# Reading a nanobody's interface with a DUF5675 protein

The target, a DUF5675 domain-containing protein from Gammaproteobacteria: MKLTRLKTSERGTFGKIQLPSGAVLSTLELPWLNNQRQISCIPASIYQCNIVNSPKFGRVYQVKDVPNRSHILIHAGNWTKDTQGCILVGMSNNDTQLFESRKALNLLMNELNGQSFKLEVIEAYE

The starting nanobody: QVQLVESGGGLVQAGGSLRLSCAVSGRTSPVSFIGWFRQAPGKEREFVAGIYLLTGLTYVADSAKGRFTISRDNAKNSVYLQMDSLKPEDTALYYCAAGKIRGPRQDDPGDPDDYWGQGTQVTVSS

Predicted structure:
Amino acid sequence: MKLTRLKTSERGTFGKIQLPSGAVLSTLELPWLNNQRQISCIPASIYQCNIVNSPKFGRVYQVKDVPNRSHILIHAGNWTKDTQGCILVGMSNNDTQLFESRKALNLLMNELNGQSFKLEVIEAYE
Amino acid sequence: QVQLVESGGGLVQAGGSLRLSCAVSGRTSPVSFIGWFRQAPGKEREFVAGIYLLTGLTYVADSAKGRFTISRDNAKNSVYLQMDSLKPEDTALYYCAAGKIRGPRQDDPGDPDDYWGQGTQVTVSS
Repeated sequence: MKLTRLKTSERGTFGKIQLPSGAVLSTLELPWLNNQRQISCIPASIYQCNIVNSPKFGRVYQVKDVPNRSHILIHAGNWTKDTQGCILVGMSNNDTQLFESRKALNLLMNELNGQSFKLEVIEAYE
Repeated sequence: QVQLVESGGGLVQAGGSLRLSCAVSGRTSPVSFIGWFRQAPGKEREFVAGIYLLTGLTYVADSAKGRFTISRDNAKNSVYLQMDSLKPEDTALYYCAAGKIRGPRQDDPGDPDDYWGQGTQVTVSS
């Protein structure tokens, strides 16, 4: 699966993620701040993603082996304040927030059905 | 270039308060984020609190939530960390850092991603 970062500002890093079906969801991450824990998005790279049971978020995918980071998840949230470096998914966005993040996460989880996958994170800023 | 000068550190008893100041000077137009980090002996540097300069959005690490408050004074080009209810485990060298959000442009080869002050010592006695 490919996550393409499209815009970044103090309001967050907005992008798109393409599911195996060809469906496209919106994404939101923090801005890049040198991979600093709690305040930065993760480095652009290829990551293995596996199902985990998070005490806070329940059954979600974890992005594994991020340099100097831990517990990087794909989970629900509409605003940058909802993440400390995790990837948020939504049905749409307005360059300030995501919309319908729970619905988007459910679509992603249903389509992947617990199967592990590789996530390629790329930057394609205008 | 951006220069950062921390002040306000010192020795304080547990339960006390300190206010750290970060004076920001130089070419500040690319700077989007000012943050406080700390490093205790034998530990990794950790994020404490930060503020985005355009939106005024603030982030506070879980270890400091409810005790520390970050603010800024644009007239003085300064960012403050108000530290209340200090504990011995807050003892550390506190750094101010300035970061730029990577935009749609590649980095200028001569322009660093972030800037760091020299640090100010905070010692909390029990």

The site consists mostly of target loops. In the starting model, the binder's CDR2 gathers around target Glu10, while binder Phe33 and Tyr52 cover a nonpolar patch formed by target Pro31, Leu33 and Ile39. CDR3 reaches target Trp32 and Asn34, and the framework meets target residues Gln36 to Ile39.

Numbering runs sequentially along each chain and follows no antibody scheme. All structures and outcomes here are computed, and none has been checked by experiment.

## CDR2 and its neighbours

What happens when the binder takes Phe33→Trp/Tyr52→Arg/Leu53→Asp/Ile101→Val? The variant underperforms the starting design in silico by a wide margin. Originally, Phe33 rests on target Leu33 and Ile39, Tyr52 and Ile101 both meet target Glu10 and Pro31, and Leu53 grazes that glutamate. The variant cannot be placed reliably, so its contacts are unknown. Disruption of the nonpolar packing is plausible, but no single substitution can be blamed.

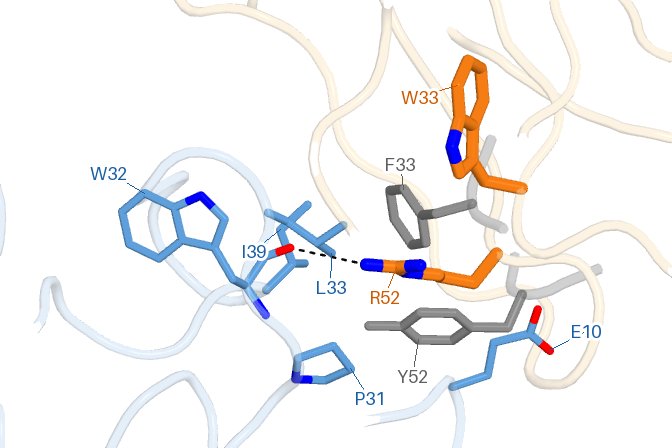
Binder Tyr52→Arg/Phe33→Trp, with old side chains in gray, new ones in orange, and target Glu10, Pro31, Trp32, Leu33 and Ile39 in blue. The close-ups each come from a single predicted structure, whose polar contacts are dashed; the description keeps to bonds found in a majority of the models.

How does Leu54→Arg fare? In silico, it underperforms the starting design. Binder Leu54 lies against target Glu10 and makes a backbone hydrogen bond to it. Arginine could in principle pair with that acid, but the model settles on no dependable pose, leaving the result unexplained.

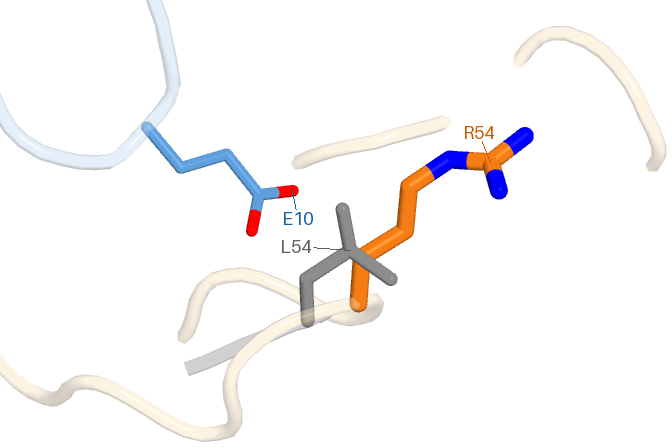
Binder Leu54→Arg beside target Glu10.

What about Tyr52→Phe/Leu57→Thr/Ile101→Val/Arg102→Thr? This combination also underperforms in silico. It shortens the binder's Ile101, which sits against target Ser9, Glu10 and Pro31, and its Arg102, which leans on target Trp32. Both CDR2 substitutions trim side chains near target Glu10. Smaller residues may cover these surfaces less well, though there is no trustworthy pose to show it.

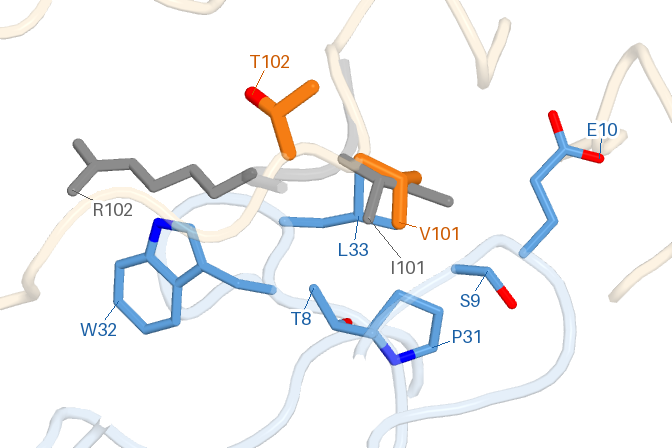
Binder Ile101→Val/Arg102→Thr among target Ser9, Glu10, Pro31 and Trp32.

And Tyr52→Phe alone? It underperforms in silico, so the starting design remains the best design so far. The binder's tyrosine fits against target Glu10, Pro31 and Leu33, whereas the phenylalanine variant has no reliable placement. Only a hydroxyl is removed, which suggests that the ring's polar tip matters at this partly charged spot, although no hydrogen bond is seen for it.

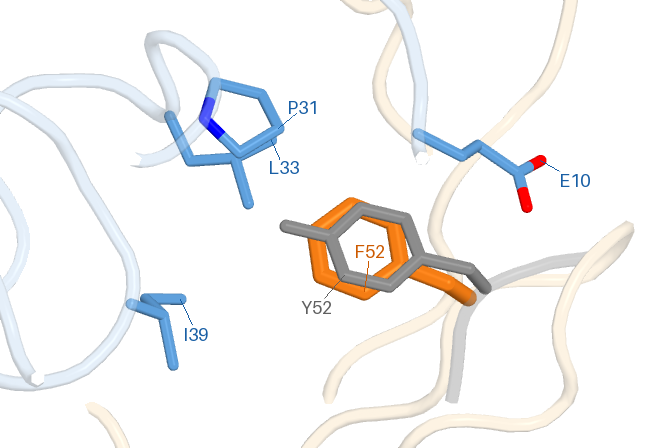
Binder Tyr52→Phe with target Glu10, Pro31, Leu33 and Ile39.

## The middle of CDR3

What does Pro104→Ser do? It outperforms the starting design in silico by a large margin and is carried forward. Binder Pro104 touches target Tyr125, while the serine has no consistent partner in this variant, so the contacts do not explain the gain. Proline restricts the backbone, and replacing it may let CDR3 settle more comfortably.

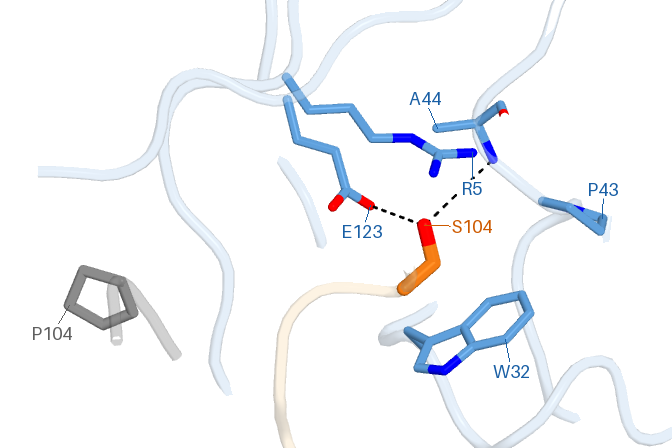
Binder Pro104→Ser, with the earlier binder overlaid on the variant's pose and target Arg5, Trp32, Pro43, Ala44 and Glu123 drawn.

## Around target Glu10

How does the interface respond to Thr55→Tyr? The variant underperforms the best design so far in silico. Binder position 55 keeps its backbone hydrogen bond to target Glu10 and its packing against target Glu10 and Arg11, but threonine's additional hydrogen bond to the glutamate disappears. The bulky ring apparently offers too little in exchange.

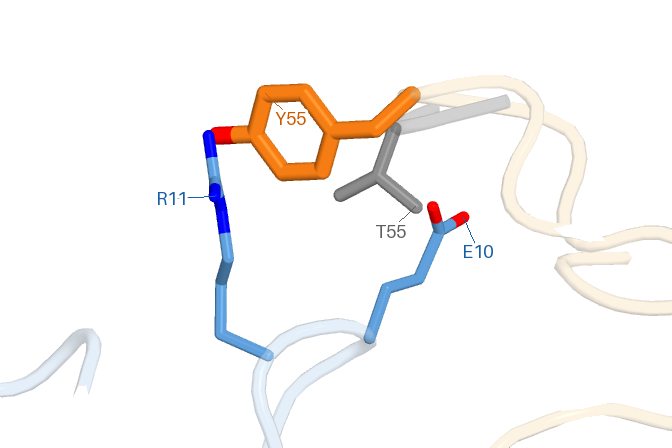
Binder Thr55→Tyr next to target Glu10 and Arg11.

What comes of Leu54→Arg/Thr55→Ile/Leu57→Glu/Lys100→Arg? Together they outperform the best design so far in silico, and all are kept. Binder Arg54 retains leucine's contacts and adds a salt bridge to target Glu10. Ile55 gives up threonine's extra hydrogen bond but keeps the backbone bond and still lies against target Glu10 and Arg11. Glu57 brushes target Lys81, and Arg100, like the lysine before it, only skims target Trp32 and Leu33.

Elsewhere, binder Thr58 gains a backbone hydrogen bond to target Lys81, binder Tyr59 settles against that lysine, and binder Phe37 reaches target Ile39. The salt bridge is a tempting explanation, but Leu54→Arg alone underperformed in the starting design, so credit belongs to the set.

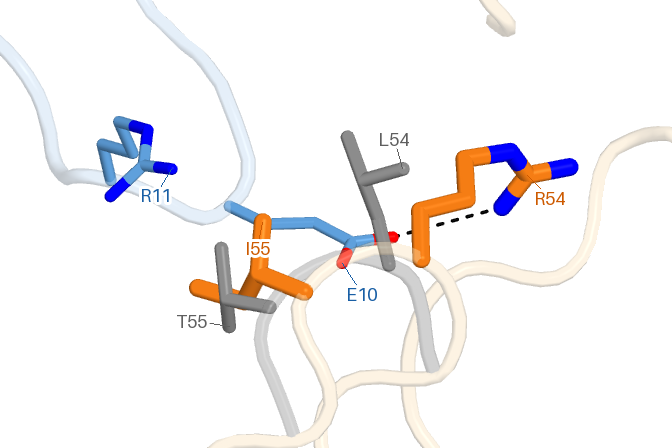
Binder Thr55→Ile/Leu54→Arg with target Glu10 and Arg11.

Where does Tyr52→Lys lead? It underperforms heavily in silico and is dropped. The binder's ring spans target Glu10, Pro31 and Leu33, and with lysine no convincing pose emerges. A flexible, charged chain is probably a poor replacement for tyrosine's flat face and hydroxyl, even beside an acid.

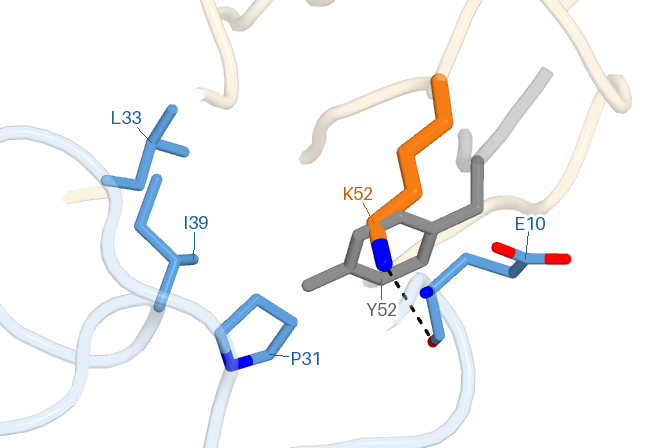
Binder Tyr52→Lys facing target Glu10, Pro31, Leu33 and Ile39.

What is the effect of Ser32→Asp/Tyr52→Phe/Leu53→Ser/Arg54→Ser? This variant greatly underperforms the best design so far in silico. Each replaced binder residue touches target Glu10, Leu53 only faintly, and the new complex is too uncertain to read. The set removes the salt-bridging arginine, puts an acid near an acid and deletes the tyrosine hydroxyl. Any of these could contribute.

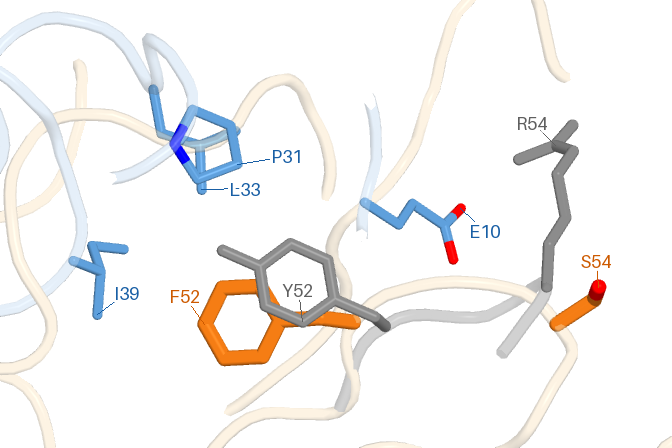
Binder Tyr52→Phe/Arg54→Ser, overlaid on the earlier design's pose, with target Glu10, Pro31, Leu33 and Ile39.

## The nonpolar patch and its borders

How does Tyr59→Glu compare? It underperforms sharply in silico and is set aside. Binder Tyr59 hydrogen-bonds to target Thr80 and rests against target Lys81. Glutamate might seem a natural partner for the lysine, yet the variant finds no secure placement. One possibility is that a charge is costly so close to target Ile39.

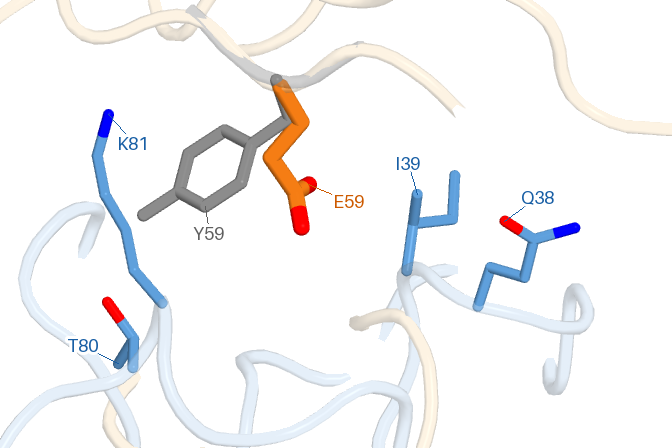
Binder Tyr59→Glu, overlaid on the earlier design's pose, with target Gln38, Ile39, Thr80 and Lys81.

What follows from Phe33→Thr? In silico, the variant underperforms the best design so far by a long way. The binder's phenylalanine bridges target Leu33 and Ile39, and without it the pose is unresolved. Threonine is probably too short and too polar to cover those hydrophobic side chains.

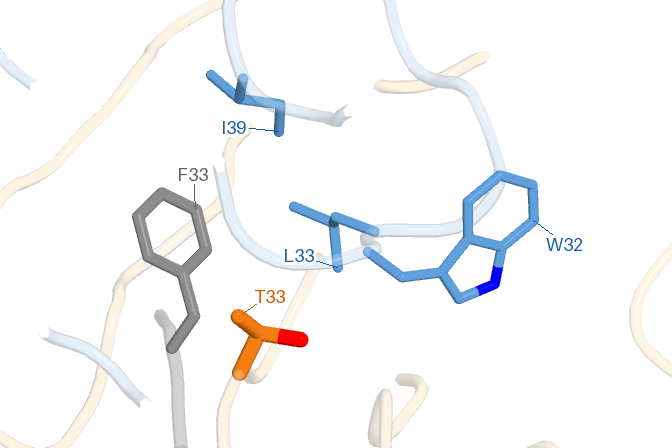
Binder Phe33→Thr opposite target Trp32, Leu33 and Ile39.

What does Gly99→Leu bring? It outperforms the best design so far in silico and takes its place. The binder's glycine scarcely reaches target Leu33, whereas leucine packs against it. The added side chain likely fills spare room and buries more of the nonpolar patch.

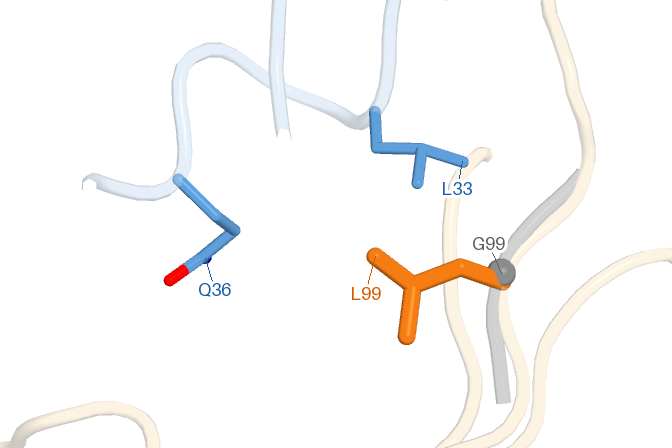
Binder Gly99→Leu with target Leu33 and Gln36.

Back in CDR2, how does Ile55→Lys do? It underperforms in silico, so isoleucine stays. Binder Lys55 keeps the contacts with target Glu10 and adds a hydrogen bond to that residue's backbone, but no longer lies against target Arg11. Binder Ser32 also parts from target Glu10, and binder Tyr59 from target Thr80 and Lys81. Repulsion between the new lysine and target Arg11 may shift the loop.

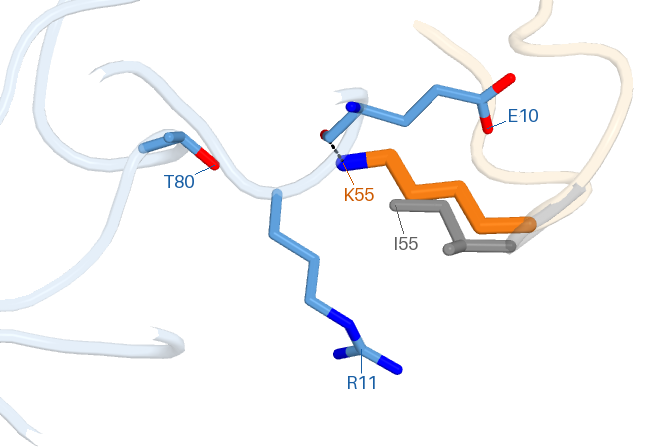
Binder Ile55→Lys with target Glu10, Arg11 and Thr80.

What happens with Tyr59→Val? This variant outperforms the best design so far in silico, and valine is retained. Tyrosine's contacts with target Thr80 and Lys81 give way to a light touch on target Ile39. Binder Asp62 gains a backbone hydrogen bond to target Gln38, while binder Phe47 loses its packing on that glutamine. The tyrosine's hydrogen bond is evidently dispensable, and a small, uncharged residue may let the nearby framework sit better.

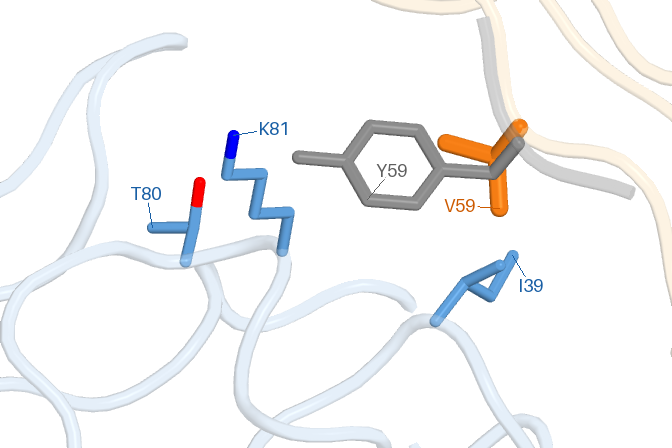
Binder Tyr59→Val with target Ile39, Thr80 and Lys81.

## The base of CDR3

How does Asp113→Ser turn out? It performs about level with the best design so far in silico and is not adopted. Either binder residue only grazes target Asn34, which fits a peripheral position. Binder Tyr52 loses its packing against target Leu33, with little apparent consequence.

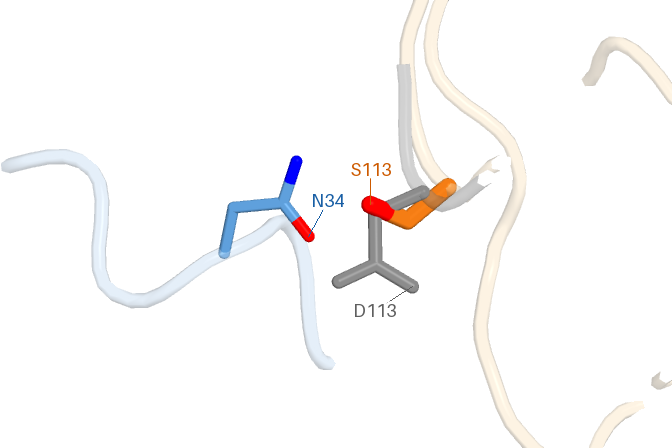
Binder Asp113→Ser near target Asn34.

## The interface as a whole

The best design overall carries Leu54→Arg/Thr55→Ile/Leu57→Glu/Tyr59→Val/Gly99→Leu/Lys100→Arg/Pro104→Ser. It far outperforms the starting nanobody in silico, and its interface is predicted with confidence.

Its sequence: QVQLVESGGGLVQAGGSLRLSCAVSGRTSPVSFIGWFRQAPGKEREFVAGIYLRIGETVVADSAKGRFTISRDNAKNSVYLQMDSLKPEDTALYYCAALRIRGSRQDDPGDPDDYWGQGTQVTVSS

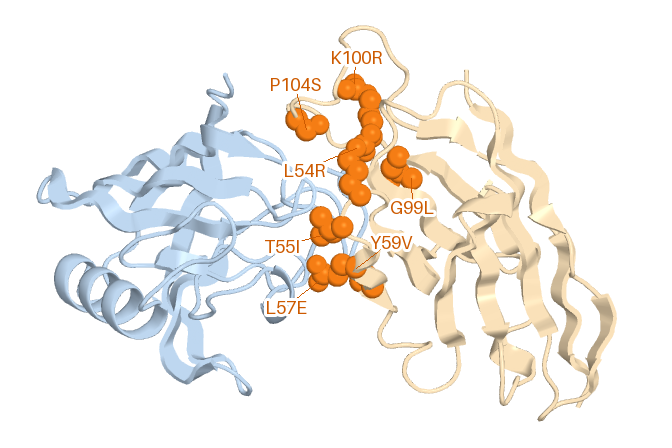
The whole final complex, with the target in pale blue, the binder in pale orange and side chains that differ from the start as orange spheres.

The predictions favor a binder that covers target Pro31, Leu33 and Ile39 with aromatic and aliphatic side chains: Phe33, Tyr52 with its hydroxyl intact, Leu99 and Ile101. Around target Glu10, they favor backbone hydrogen bonds from binder positions 54 and 55. A salt-bridging Arg54 and a branched, nonpolar Ile55 suit those positions, although their benefit appears only as part of a combination.

At the edges, the models prefer a small nonpolar valine at binder position 59 and serine over proline at 104, which touches target Thr8 in the final complex. Binder Arg102 against target Trp32, the hydrogen bond from binder Asp114 to target Asn34, and the framework's Phe37, Phe47 and Asp62 round out the interface.

The substitutions to avoid in the binder, as far as the predictions go, are a small polar residue at 33, phenylalanine or lysine at 52, tyrosine or lysine at 55, and glutamate at 59. An opposite charge nearby on the target is not enough reason to add a charged side chain, especially where it replaces good packing.